# Mutating a minibinder against DNA polymerase subunit beta

The target was DNA polymerase subunit beta from Eubacteriales.

Target sequence: MPNDIQEIIQHFAEDVRKILGGLLDDVILYGSYARGDYLELSDIDIIILTSLTVEQIKEEEDKISDLAFDYMVQYTVDISPVVVNTGHFNEWMENLPYYRNIKEEGIRIPV

Starting binder sequence: SRLAKIIKLIVNLPRYVPEQLARVLRKIAEGGKYTKEDPERDLQKIKDNAQILINKIIENIKEYIKEQ

Modelled complex:
Amino acid sequence: MPNDIQEIIQHFAEDVRKILGGLLDDVILYGSYARGDYLELSDIDIIILTSLTVEQIKEEEDKISDLAFDYMVQYTVDISPVVVNTGHFNEWMENLPYYRNIKEEGIRIPV
Amino acid sequence: SRLAKIIKLIVNLPRYVPEQLARVLRKIAEGGKYTKEDPERDLQKIKDNAQILINKIIENIKEYIKEQ
């Protein structure tokens, strides 16, 4: 993964921390960028784990969507963020292939 | 490359507007805190952001032409 893309992902995760504060549990890169088999037009898959309730997540999704849009305009990177309650993720991780793959192949972004 | 940037922006423009309009419609259907002014404000933001993407594409095309 190119160093400029790594720096962009790190900055995005730091901006997510600014939005969610102490309610942010993890930011995890997954998909092709985590596996290393990305293509030029691949999006950057990021899951955001938060202690917010499902209803509170609905309110914060707009801010995260706006952030991803800003990164498209500023850096021409296609970030696809997904915000999930941490308890929900952990509860379903062993039974949902999508969550299991994130746990197995995902790269935690320190923030 | 500049051509890759242009392509990335072009493929994202037709994705952005329908996705965001669908979100506005879902929020209207759910009701709750979403007031009459919030939908109008959100629709204006979608319009403005679409314009920003269009301008960015045009800027990159102009730079690409200069590089030829």

Every structure and every effect on binding described here came from computation, and none from experiment.

## 1. L53Y

The first mutation put tyrosine in place of L53, a leucine in the binder's second helix that rested against target F69. Predicted binding was weaker than for the starting design, and the mutation was dropped. The mutant could not be placed on the target reliably, so its contacts were unknown. A larger, stiffer side chain with a polar tip may have fitted poorly beside F69.

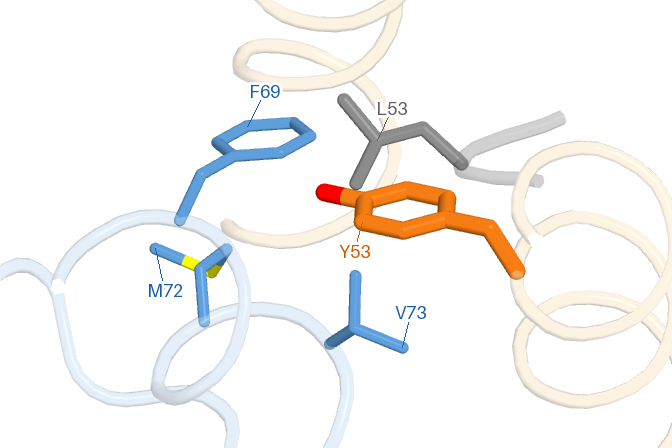
L53Y near target F69, M72 and V73, with the old side chain in gray, the new one in orange and target residues in blue. Each close-up shows one of several predicted models, with close polar atoms joined by dashes; only those that persist from model to model count as bonds in the text.

## 2. R15K

R15, in the binder's first helix, formed a salt bridge with target D78. Replacing it with lysine left the modelled interaction essentially unchanged. Lysine is also long and positively charged, and it made the same salt bridge, apparently adding nothing to what arginine offered. The starting design remained the best design so far.

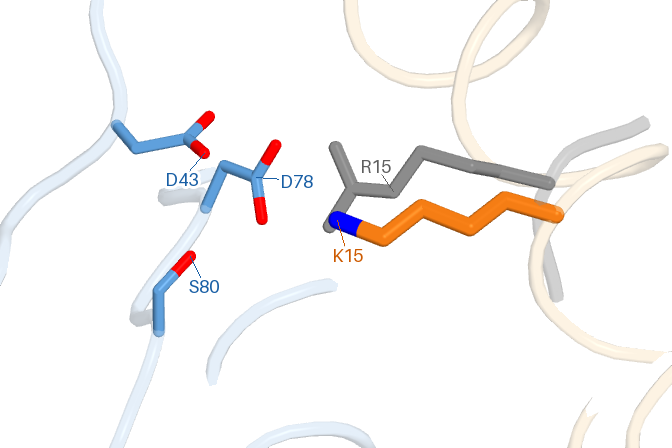
R15K beside target D43, D78 and S80.

## 3. R15H

The same arginine, the partner of target D78, was next changed to histidine. Predicted binding became much weaker, and the mutant was discarded. No dependable bound arrangement emerged. Histidine is shorter and mostly uncharged at neutral pH, and it carries a rigid ring near the backbone, so from this mutant alone either charge or shape could have been responsible.

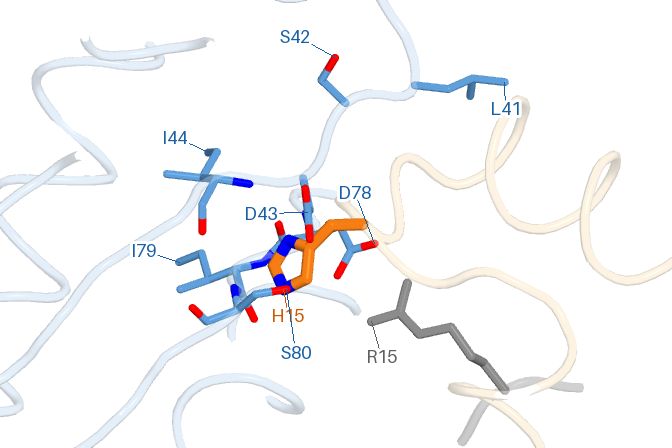
R15H overlaid on the earlier design's pose, among target residues including L41, D43 and D78.

## 4. R15M

Methionine, flexible and unbranched but neutral, then replaced binder R15 opposite target D78. The modelled interaction was about as strong as before, and arginine stayed. The salt bridge was gone, and methionine found no lasting contact in its place. Lost charge was therefore unlikely to explain the histidine result by itself. Across the three substitutions, a better inference was that this position tolerated a flexible chain more readily than a ring.

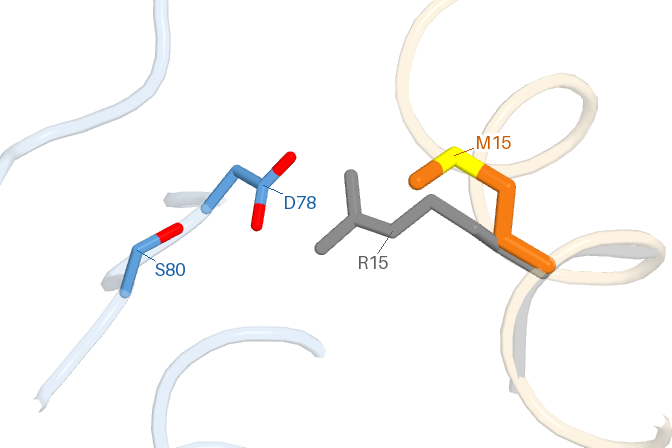
R15M with target D78 and S80.

## 5. K45Q

K45, in the binder's second helix, paired with the negative charge of target D66 and was mutated to neutral glutamine. Predicted binding hardly moved, so the mutation was not kept.

Glutamine made no consistent contact, but binder R23 picked up the salt bridge to D66 and a hydrogen bond to the backbone of target D62. Binder S1 also gained a hydrogen bond to target E40, while binder Q20 and E30 lost their links to target S65 and K58, respectively. This reshuffling may have offset the loss of the lysine.

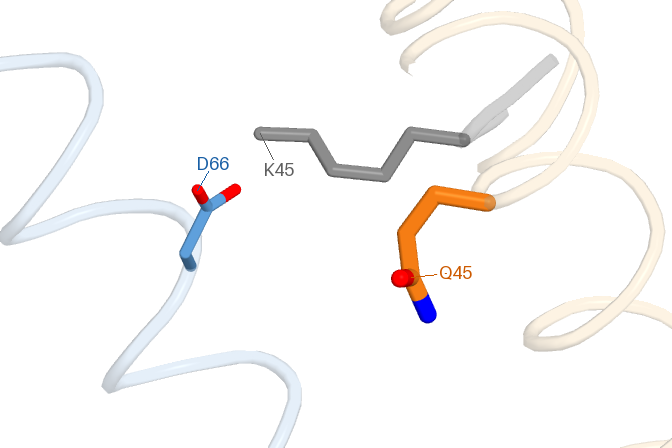
K45Q opposite target D66.

## 6. N55D

This mutation added a negative charge at N55, a residue in the binder's second helix with no regular partner on the target. It made no appreciable difference to predicted binding and was left behind. Aspartate did not engage the target either, which probably explained the tolerance. The hydrogen bond from binder Q20 and the salt bridge from binder E30 disappeared again, suggesting that neither was essential.

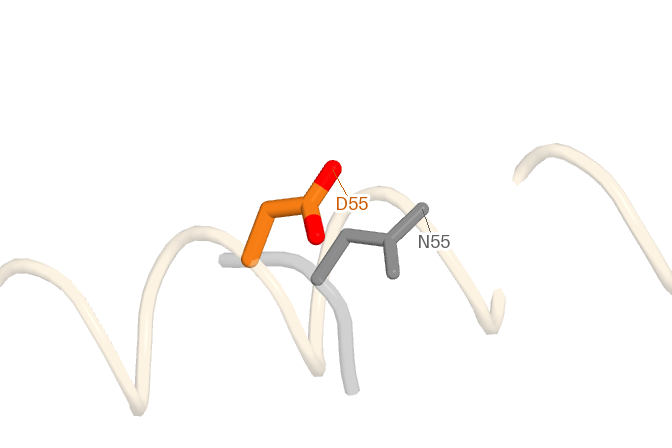
N55D, with no target residue near enough to be drawn.

## 7. I52T

I52, in the binder's second helix, lay against target V73 and was replaced by the smaller, more polar threonine. The modelled interaction held roughly steady, and isoleucine was retained.

Threonine only grazed V73, and binder K56 lost its hydrogen bond to that residue's backbone. Binder S1 and R23 gained the same contacts as in K45Q, and binder Q20 and E30 lost theirs. Either the packing at position 52 contributed little, or the new polar contacts made up for it.

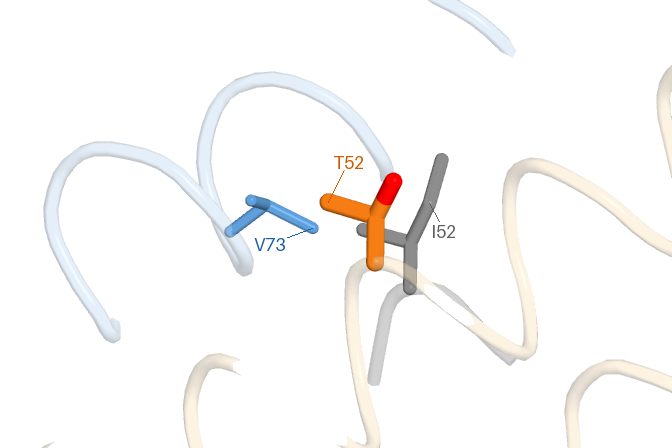
I52T next to target V73.

## 8. R23L

Leucine replaced R23 in the binder's first helix. The arginine had leaned on target E61 and D62, formed a salt bridge with D62 and hydrogen-bonded to target S65. Predicted binding came out about the same, and the mutation was not adopted. Leucine maintained none of those contacts. Exposed polar groups must give up water to pair with each other, which may be why such a well-connected residue brought little net benefit.

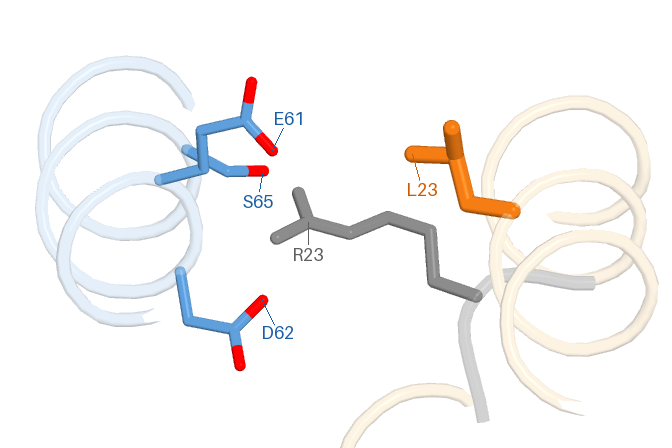
R23L facing target E61, D62 and S65.

## 9. I52F

Binder I52, in contact with target V73, was this time changed to phenylalanine. The modelled interaction got weaker, and the mutant was set aside. Its position on the target was too uncertain for contacts to be read. Since the smaller threonine had been tolerated, the likeliest problem was a lack of room for the aromatic ring.

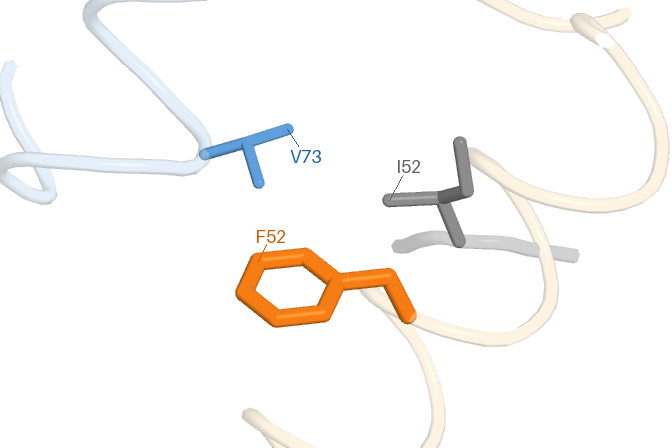
I52F alongside target V73.

## 10. L9V

L9, in the binder's first helix, nestled against target M72 and T76. With valine there, predicted binding was weaker, so leucine was kept. The prediction gave no trustworthy placement for this mutant. Valine is hydrophobic too, but it is shorter and branches next to the backbone, so it may have reached the target less well or made the helix less stable.

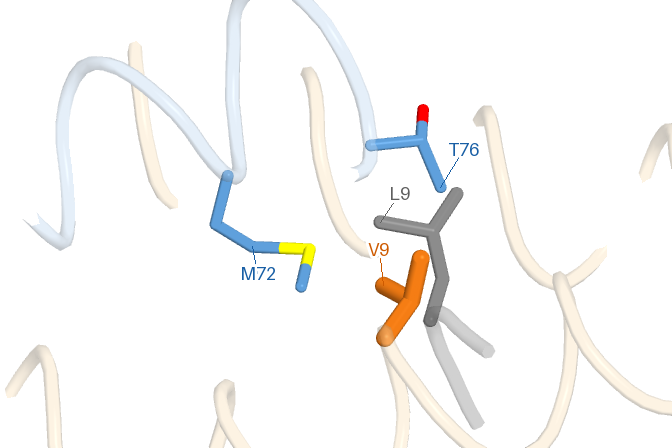
L9V near target M72 and T76.

## 11. N49L

N49, in the binder's second helix, touched target F69 and was exchanged for leucine, which is similar in size but nonpolar. The result was a far weaker modelled interaction, and the starting design was still the best design so far. Without a reliable bound structure, contacts could not explain the drop. An aromatic neighbour was evidently no guarantee that a hydrophobic residue would suit the position.

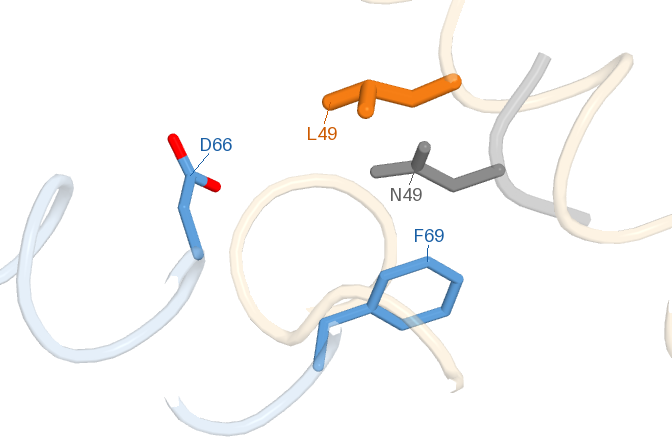
N49L superimposed on the earlier design's pose, with target D66 and F69.

## 12. N12L

N12, in the binder's first helix, touched target M72 and was likewise exchanged for leucine. Predicted binding was much stronger, and this mutant became the best design so far.

Leucine packed against both M72 and D78 of the target. Nearby, binder K8 gained a salt bridge with target E40 and a hydrogen bond to the backbone of target T76, and binder V11 settled against target L41. Binder A4, I7 and L9 lost their contacts with target E40, L41 and M72, respectively. Burying leucine beside a methionine avoids the cost of stripping water from an amide, and the surrounding changes suggested that the helix had also seated itself more favorably.

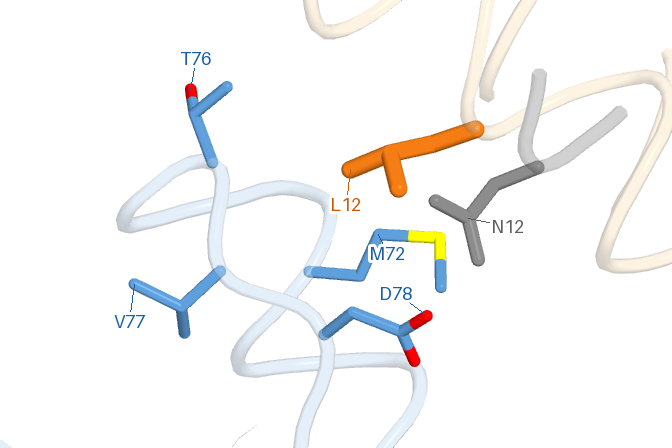
N12L among target M72, T76, V77 and D78.

## 13. L9N

In the N12L design, binder L9 still rested on target T76. Changing it to asparagine made the modelled interaction much weaker, and the mutation was rejected.

Asparagine stayed against T76 and even hydrogen-bonded to it. However, binder K8 lost its hydrogen bond to the backbone of target E40, and binder L12 came away from target M72. Together with L9V, this suggested that leucine's nonpolar bulk, or its preference for helices, helped hold its neighbours in place.

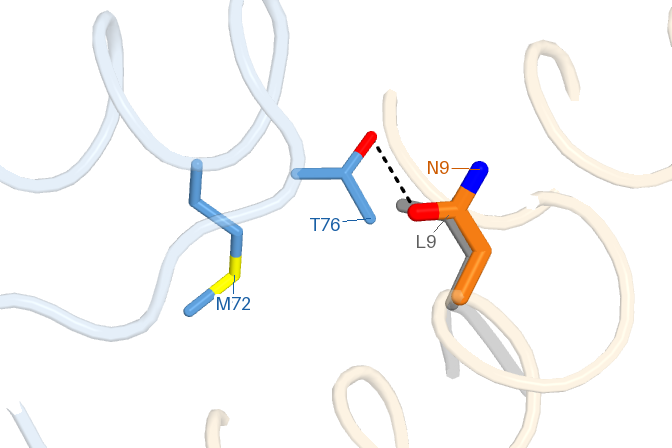
L9N beside target M72 and T76.

## 14. E19R

E19, in the binder's first helix, had no persistent contact with the target, and mutation to arginine reversed its charge. The modelled interaction got stronger than with N12L alone, making N12L/E19R the best design so far.

The new arginine formed a salt bridge with target D78. Binder Y16 also gained contact with target M72, while binder Q20 and K56 made hydrogen bonds to target S65 and the backbone of target V73, respectively. Swapping a negative charge for a long, positive side chain probably suited this acidic part of the target.

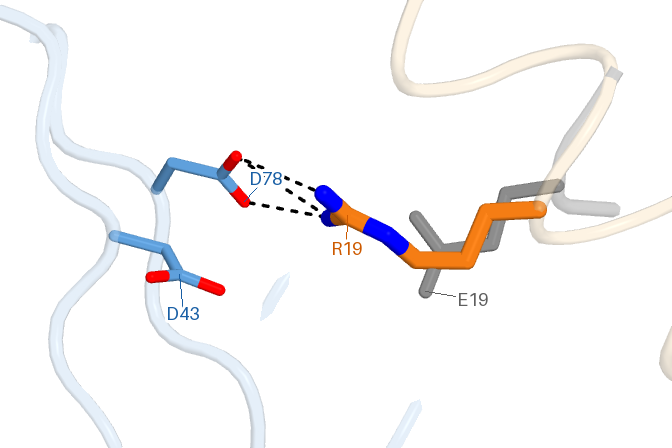
E19R with target D43 and D78.

## 15. Y16F

Y16, in the binder's first helix, lay against target F69 and M72. Removing its hydroxyl by mutation to phenylalanine left predicted binding level with that of N12L/E19R, and tyrosine stayed. The ring kept the same partners, although binder Q20 lost its hydrogen bond to target S65. Whatever this position contributed seemed to come from the ring.

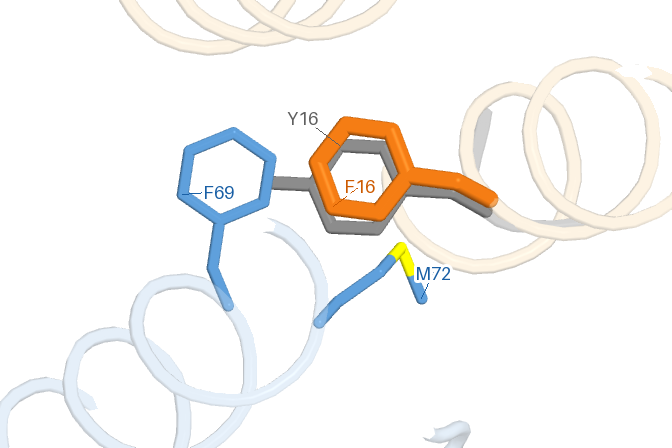
Y16F against target F69 and M72.

## 16. S1N

S1, in the loop at the binder's N terminus, had no stable target contact in the best design so far. Substituting asparagine had no clear effect on the modelled interaction, and serine was retained. The new residue also found no partner, so this was probably just an exchange of small polar groups facing water.

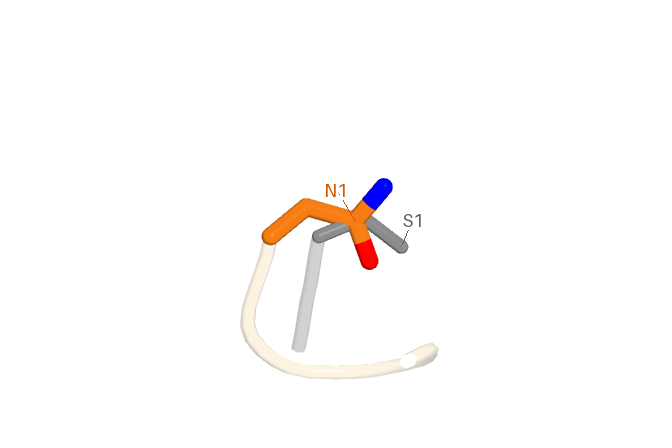
S1N, with no target residue close enough to appear.

## 17. A22L

A22, in the binder's first helix, made no sustained contact with the target and was enlarged to leucine. Predicted binding was much the same, and the mutation was not carried forward. Even the longer side chain did not engage the target, so its extra hydrophobic surface presumably went unused.

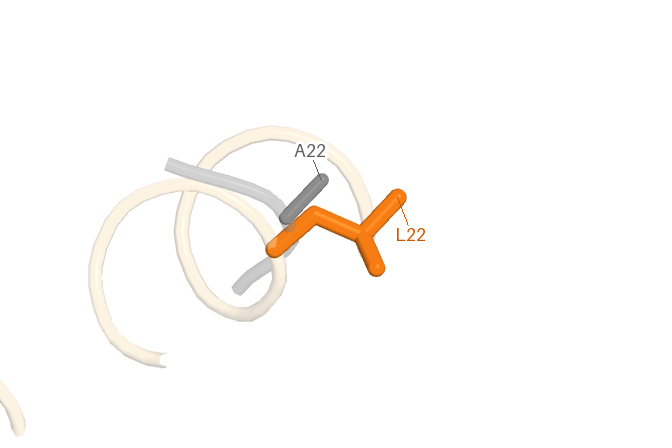
A22L, with no target residue within drawing distance.

## The final design

The best design overall was N12L/E19R. Its predicted binding was much stronger than that of the starting design, and its interface was modelled with confidence.

Final binder sequence: SRLAKIIKLIVLLPRYVPRQLARVLRKIAEGGKYTKEDPERDLQKIKDNAQILINKIIENIKEYIKEQ

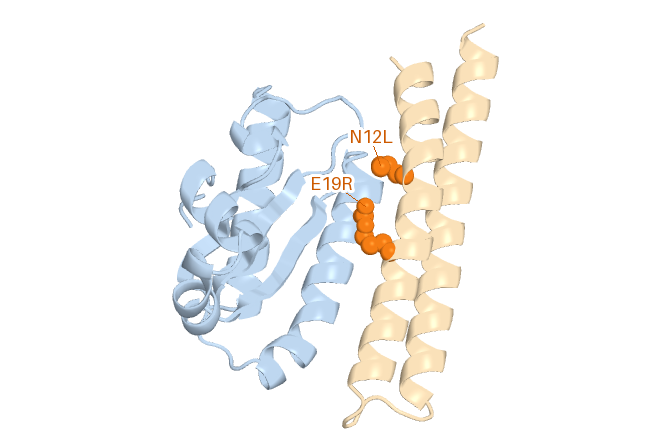
The whole final complex, with the target in pale blue, the binder in pale orange and the N12L/E19R side chains as orange spheres.

## What this target wants from a binder

The predictions favored well-fitted packing against target F69, M72, V73 and T76. On the binder's first helix, that meant leucine at position 12, the source of the largest gain, and leucine rather than valine or asparagine at position 9. Tyrosine and phenylalanine served equally at position 16. On the second helix, the predictions favored keeping N49 and L53, with isoleucine or threonine at position 52.

Around this patch the target was acidic, and the predictions favored arginine over glutamate at binder position 19, within reach of target D78. Binder K8 was closely engaged with target E40, L41 and T76, although no mutant tested it. The salt bridges from binder R15, R23 and K45 could each be removed from the starting design at little predicted cost, and position 15 appeared to need a long, flexible side chain more than a charge.

The binder changes to avoid were histidine at 15, leucine at 49, bulky aromatic rings at 52 or 53, and shorter side chains at 9. Mutations at positions 1, 22 and 55, where the new side chains did not engage the target, brought no predicted benefit.